The target is a group-specific protein from Fictibacillus, or possibly one domain of it: MKPSNIENYLDYLSSKGIRFEDGQVQFFLFGKHYCDASDVQVECAIEWMLKHQFGFDPSYFIELLKRLKEENAVSKKEAYHLFNRITSQSKKHA

The starting binder is a nanobody, numbered sequentially rather than by an antibody scheme: QVQLVESGGGLVQAGGSLRLSCAASGSVSSSSVMGWYRQAPGKQRELVAAIDSGGNAIYADSVKGRFTLSRDNAKNTVYLQMNSLKPEDTAVYYCNVYQRTQYWGQGTQVTVSS

Co-folded model of the target and the binder:
Amino acid sequence: MKPSNIENYLDYLSSKGIRFEDGQVQFFLFGKHYCDASDVQVECAIEWMLKHQFGFDPSYFIELLKRLKEENAVSKKEAYHLFNRITSQSKKHA
Amino acid sequence: QVQLVESGGGLVQAGGSLRLSCAASGSVSSSSVMGWYRQAPGKQRELVAAIDSGGNAIYADSVKGRFTLSRDNAKNTVYLQMNSLKPEDTAVYYCNVYQRTQYWGQGTQVTVSS
Repeated sequence: MKPSNIENYLDYLSSKGIRFEDGQVQFFLFGKHYCDASDVQVECAIEWMLKHQFGFDPSYFIELLKRLKEENAVSKKEAYHLFNRITSQSKKHA
Repeated sequence: QVQLVESGGGLVQAGGSLRLSCAASGSVSSSSVMGWYRQAPGKQRELVAAIDSGGNAIYADSVKGRFTLSRDNAKNTVYLQMNSLKPEDTAVYYCNVYQRTQYWGQGTQVTVSS
């Protein structure tokens, strides 16, 4: 069994002291499958979730993936540009 | 291998409630994601709700506030409580387990009459 790019990314996060339980890892893989997302899109969503929700937030993660697919944001730059827009809008309405 | 047994479907009037159950057996991972999809005639199968092993659930927008998904890890069973049912909820409901791949039940019919 070979690790996915997502599993390699999660190993990298673990080396920085950020670990997810097995169930959370499976949820990220479920989200990739359900949203038909690329590894880059999933990794960007995980990073943004950690930064702005300070931990595992499955509803937020899935929403980010759905927005990436709706807007056809496929690169890291495009993803972060979209996420910045979403986060600014949420703060204005919160 | 994972086997899924669904129950609880049926006919109910709009505004009513149903509770679906799905028991998973076989090689069920303690880290699996379990949930429900539904498919109405002529439509694509869509996610209704999914729950991780820690009890964190997500819901389709169309069912938020009306449906509640819960999980009993000791029994490998998920329950979908469906309240305030609408005719638009009429569909075959399929239990799903995701653990690197998907496993599906045979489906249970839910029919909501007006």

Every structure and every change in binding I describe is a prediction, and none has been measured.

We begin with A57P, in the binder's CDR2, where the alanine only grazes the target's S59. With A57P, the binder is predicted to hold the target more tightly, so this becomes the working design. Proline makes the same faint contact, which doesn't explain the gain, though its ring may steady the backbone.

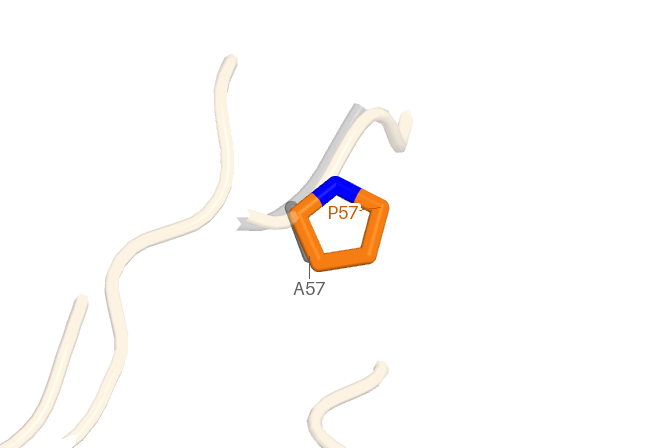
A57P, with the old side chain gray and the new one orange; target residues, blue in close-ups, are too distant to be drawn here. Dashes in these pictures mark polar contacts in a single prediction; the description keeps to bonds found in a majority of the models.

Next is V33L, in CDR1, where the valine rests against two aromatic rings of the target, F27 and F30. V33L is expected to weaken binding greatly. No reliable bound structure emerges, so I can only suspect that leucine is too long for the space. We keep the valine.

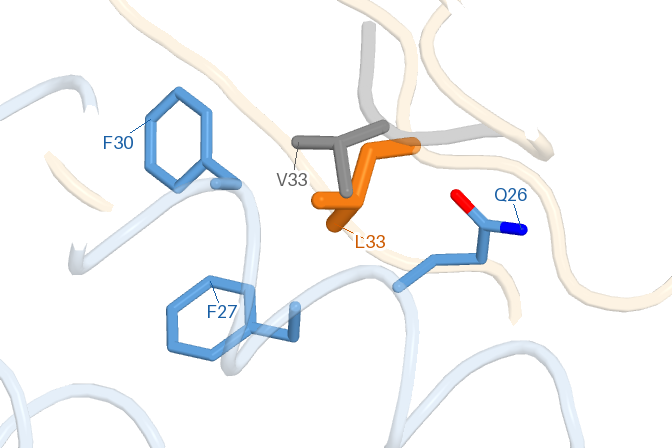
V33L beside the target's Q26, F27 and F30.

What about V33F, which offers the target's F27 and F30 another aromatic ring? The way I see it, V33F is a large predicted loss for binding. The binder can't be placed with confidence. Rings can stack well, but they need room, and this spot probably has little to spare.

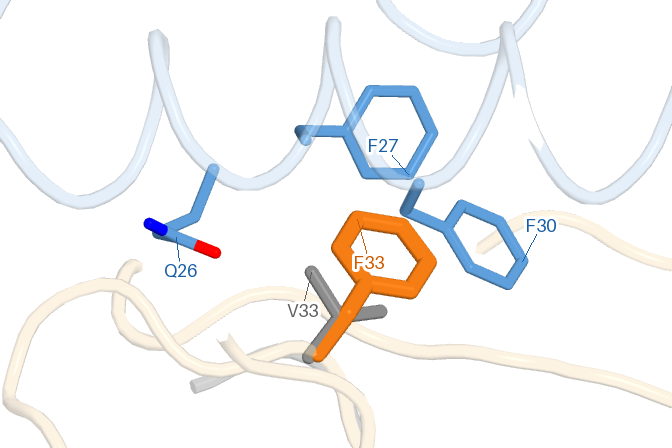
V33F laid onto the earlier design's pose, with the target's Q26, F27 and F30.

Now take V33L+A50W+Y98D+Q102R. The binder's V33 and, in CDR2, A50 both touch the target's F30. In CDR3, Y98 lies against the target's L29, F30 and H33 and hydrogen-bonds to the L29 backbone, while Q102 hydrogen-bonds to H33. Here the combination sharply lowers predicted binding, leaving no dependable complex. V33L was damaging alone, and trading a well-packed ring for a small charged aspartate may add to the harm.

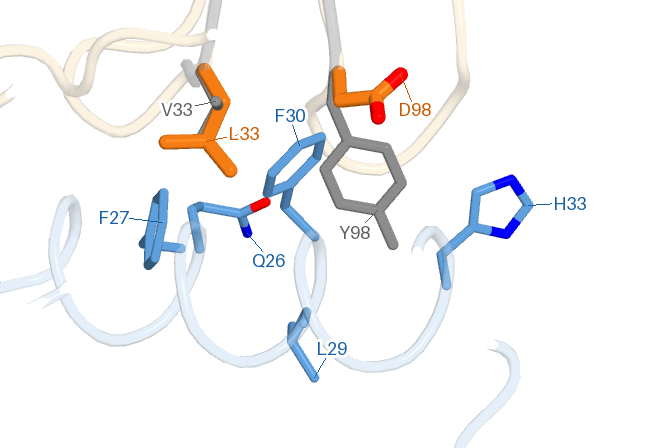
V33L and Y98D laid onto the earlier design's pose, with the target's Q26, F27, L29, F30 and H33.

I58L moves a single branch on a CDR2 side chain that nestles among the target's F27, P58, S59 and I62. With I58L, the modelled binder holds the target far less tightly. Leucine retains only the contact with I62. The two residues are the same size and similarly greasy, so I infer that shape is what matters, and isoleucine stays.

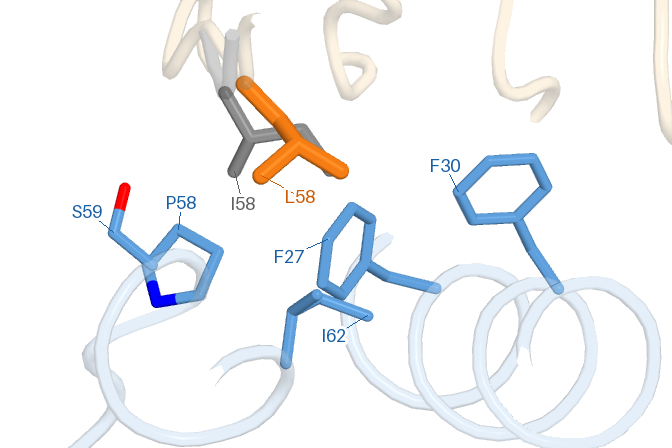
I58L among the target's F27, F30, P58, S59 and I62.

The next design is D52E+S53N+I58N+Y98F. In CDR2, D52 leans on the target's F27, S53 brushes its G23, and I58 fills the patch we just saw. Y98 bonds to the target's L29 backbone. This set is expected to weaken binding severely, and it yields no trustworthy structure. I suspect the polar asparagine in isoleucine's largely nonpolar site, but the substitutions can't be separated.

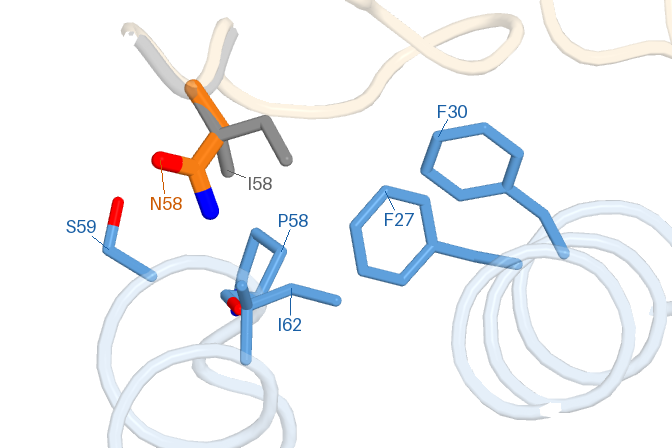
I58N laid onto the earlier design's pose, with the target's F27, F30, P58, S59 and I62.

Y98L replaces the CDR3 ring that spans the target's L29, F30 and H33 with a smaller, branched side chain. As I read the prediction, Y98L is a major loss for binding. The bound arrangement is uncertain. Leucine lacks both the hydroxyl and the ring, and my guess is that the broad, flat face is harder to do without.

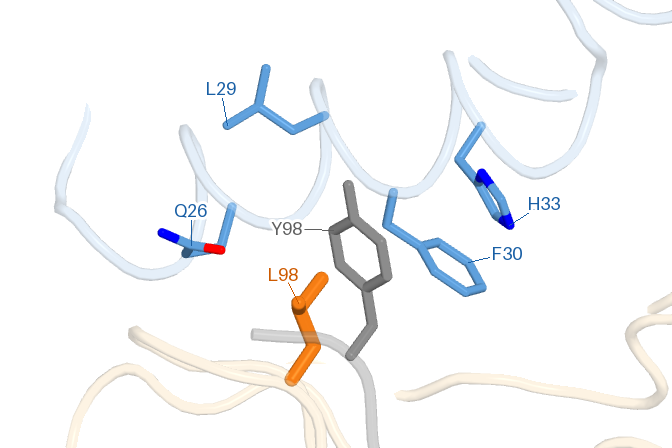
Y98L with the target's Q26, L29, F30 and H33.

Back in CDR1, V33A shortens the side chain that meets the target's F27 and F30. Here V33A lowers computed binding steeply, again without a convincing complex. Alanine presumably leaves a gap against the rings, so this position seems to resist shrinking as well as growing.

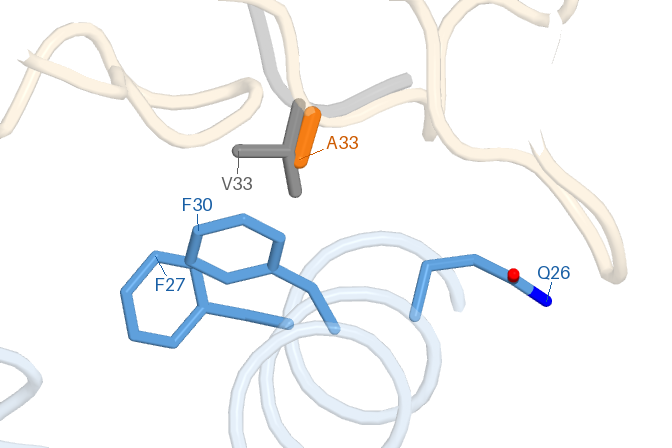
V33A facing the target's Q26, F27 and F30.

R100G removes a long, positive side chain from CDR3, at a residue that uses its backbone to hydrogen-bond to the target's Q26. With R100G, the binder is predicted to bind more tightly, and we carry it into the working design alongside A57P. Glycine only skims Q26, and the binder's Y98 loses its bond to the target's L29, so these contacts don't account for the gain. Perhaps glycine lets the loop settle with less strain.

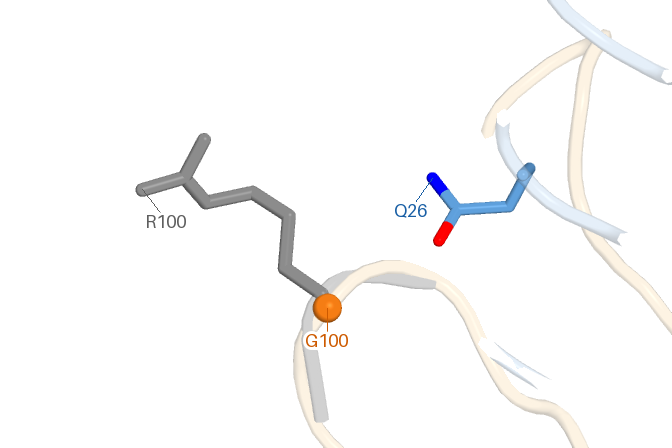
R100G near the target's Q26.

On that background comes S31I+N56D+I58K+Y98F. S31, in CDR1, touches the target's D22, and N56, in CDR2, just reaches its F56 and P58. I58 holds its usual patch, and Y98 now covers the target's Q26 as well as L29, F30 and H33. These substitutions are expected to weaken binding a great deal. There is no credible complex to inspect, but burying lysine's charge where isoleucine sat is a plausible cause.

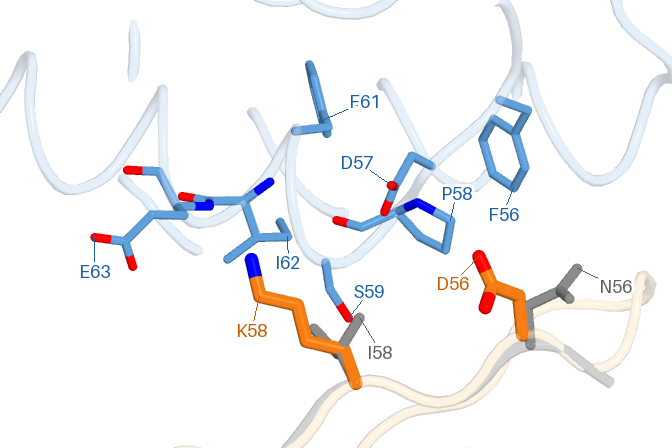
I58K and N56D laid onto the earlier design's pose, with target residues including F56, P58, S59 and I62.

V33T keeps valine's shape but swaps a methyl for a hydroxyl, at a position now touching the target's Q26, F27 and F30. To my eye, V33T is a large loss for predicted binding. Threonine still meets both rings, but neither it nor the binder's Y98 lies against Q26 any longer. The site apparently wants a nonpolar surface as well as valine's size.

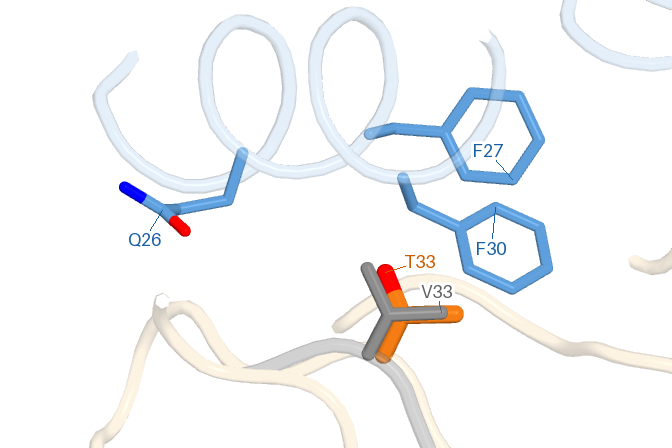
V33T against the target's Q26, F27 and F30.

D52M puts a long, nonpolar side chain in place of the CDR2 aspartate beside the target's F27. Here D52M lowers modelled binding by a wide margin. Yet methionine reaches more of the target, touching G23, Q24, F27 and F56. Meanwhile the binder's V33 loses the target's Q26, so the added bulk may nudge the binder out of its seat. Touching more need not mean fitting better.

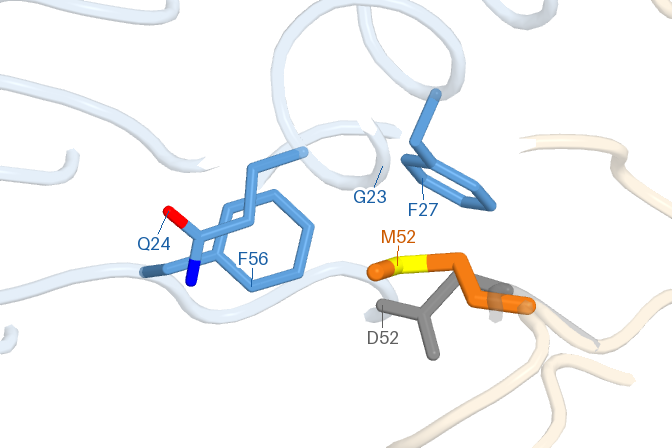
D52M with the target's G23, Q24, F27 and F56.

Then we have S31D+V33I+I58L+Y98F. S31 sits by the target's D22, V33 and Y98 share its Q26 and F30, and I58 bridges its F27, P58, S59 and I62. With these substitutions, the binder is predicted to bind much less tightly. D31 adds a contact with the target's Q26, and I33 keeps valine's partners. But the target's P58 slips away from L58, its Q26 from F98, and its F27 from D52. I58L, costly alone, is a likely contributor, and the working design stands.

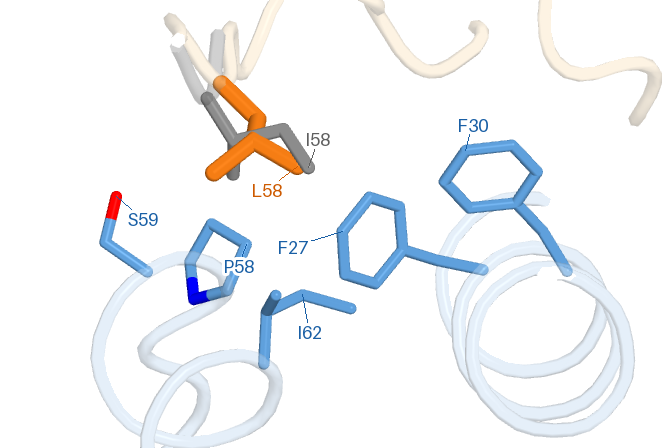
I58L within the combined design, with the target's F27, F30, P58, S59 and I62.

Consider S31N+S32A+Y98F+Q102E. S31 touches the target's D22, while its CDR1 neighbour S32 has no lasting contact. Y98 covers the target's Q26, L29, F30 and H33, and Q102 hydrogen-bonds to that histidine. This set is expected to improve binding, and it becomes the working design. N31 keeps D22 and also reaches the target's G23, hydrogen-bonding to its backbone. F98 and E102 preserve the old contacts, and the binder's framework Y37 now meets the target's Y34. The new bond may help, as may a carboxylate beside histidine, but no single substitution can claim the credit.

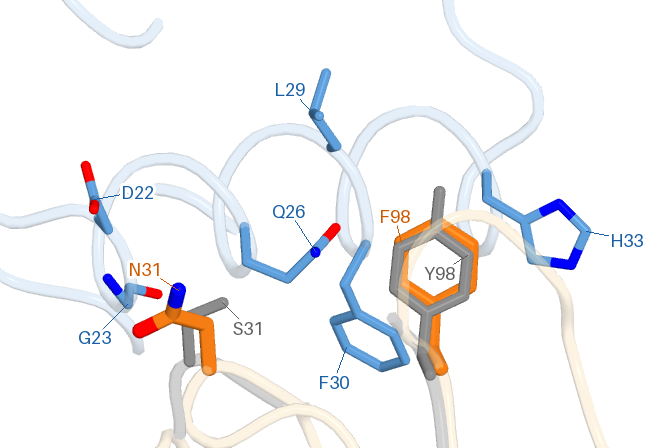
Y98F and S31N with the target's D22, G23, Q26, L29, F30 and H33.

N31H changes that new asparagine, which lies against the target's D22 and bonds to the G23 backbone. The way I see it, N31H is close to a non-event for predicted binding. Histidine touches both residues and hydrogen-bonds to D22 instead, so one bond probably makes up for the other. We stay with asparagine.

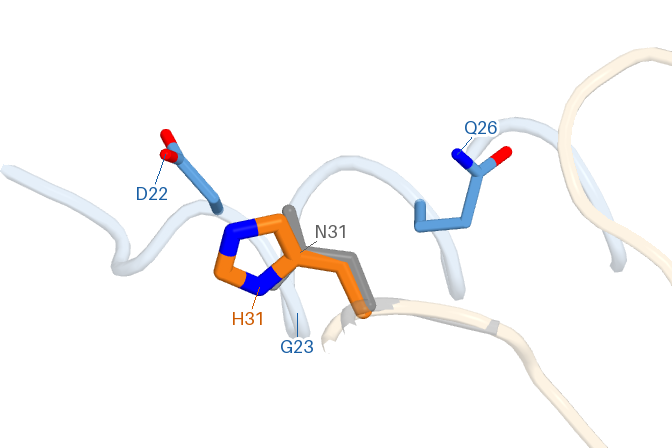
N31H beside the target's D22, G23 and Q26.

F98Y restores the hydroxyl to the CDR3 ring lying across the target's Q26, L29, F30 and H33. Here F98Y keeps computed binding about steady, and phenylalanine remains. Tyrosine has the same partners. That suggests the ring does the work, and that Y98F was probably not the source of the earlier gain.

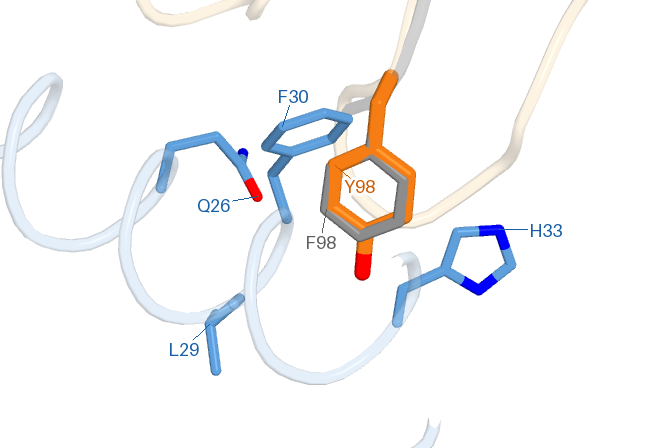
F98Y across the target's Q26, L29, F30 and H33.

Now for A50H+D52Y+P57V+G100L. A50 and D52 rest on the target's F30 and F27 respectively, while P57 grazes its S59 and G100 its Q26. With this set, the modelled binder holds on far less tightly. H50 and V57 keep the old contacts, Y52 spreads over the same target residues methionine did, and L100 finds no stable partner. The target's P58 trades the binder's I58 for N56, and its Q26 loses V33 while bonding to the binder's Q99 backbone. As with D52M, bulk may be shifting the interface, though two earlier helpful substitutions are also undone.

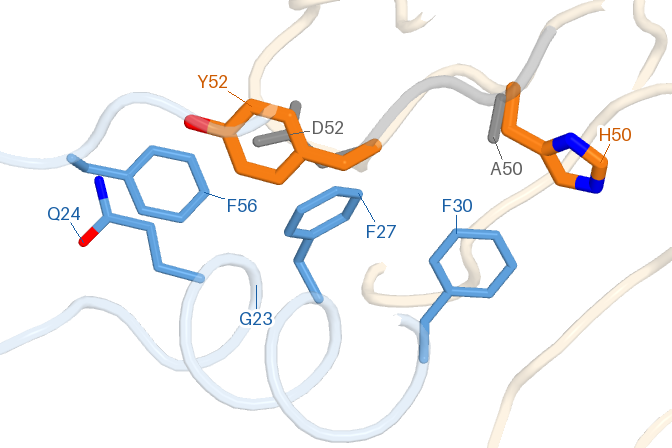
D52Y and A50H with the target's G23, Q24, F27, F30 and F56.

V33Y brings a ring with a polar tip to valine's place against the target's Q26, F27 and F30. V33Y is expected to weaken binding drastically. No bound arrangement is convincing, and I suspect crowding, as with phenylalanine. Valine stays.

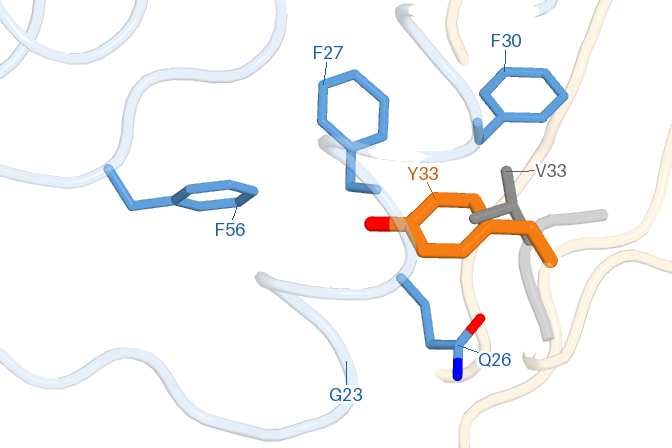
V33Y with the target's G23, Q26, F27, F30 and F56.

N31Q lengthens by one carbon the CDR1 amide that touches the target's D22 and G23. As I read the prediction, N31Q is essentially a non-event for binding, so we keep asparagine. Glutamine makes the same contacts, including the bond to the G23 backbone, which suggests there is some slack here.

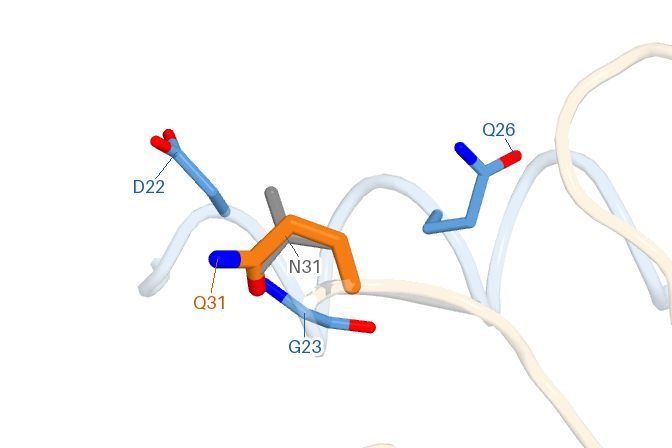
N31Q beside the target's D22, G23 and Q26.

The best design, then, carries S31N+S32A+A57P+Y98F+R100G+Q102E. It is predicted to bind far better than the starting nanobody, and its interface is modelled with confidence.

Here is its sequence: QVQLVESGGGLVQAGGSLRLSCAASGSVSSNAVMGWYRQAPGKQRELVAAIDSGGNPIYADSVKGRFTLSRDNAKNTVYLQMNSLKPEDTAVYYCNVFQGTEYWGQGTQVTVSS

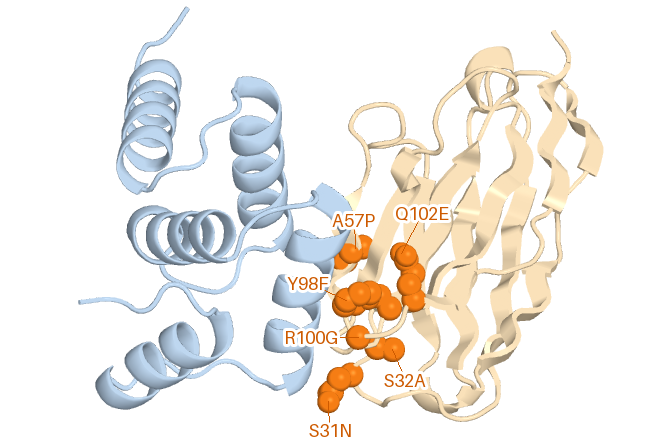
The whole final complex, with the target pale blue, the binder pale orange, and the side chains that differ from the start as orange spheres.

So what does this target want? The predictions favor a closely fitted, nonpolar surface over its helical F27 and F30. On the binder, that means valine at 33, isoleucine at 58 reaching toward the target's P58, S59 and I62, and either phenylalanine or tyrosine at 98. The binder's A50, L47 and Y37 extend that surface over the target's F30 and Y34.

Around this core, they favor hydrogen-bonding side chains: asparagine, glutamine or histidine at 31 for the target's D22 and G23, and glutamate or glutamine at 102 for its H33. They also favor proline at 57 and glycine at 100, probably for their effect on the backbone.

What they disfavor is a larger, smaller or more polar residue at 33, even a subtle reshaping at 58, the loss of the ring at 98, and bulk at 52, however much more of the target it reaches.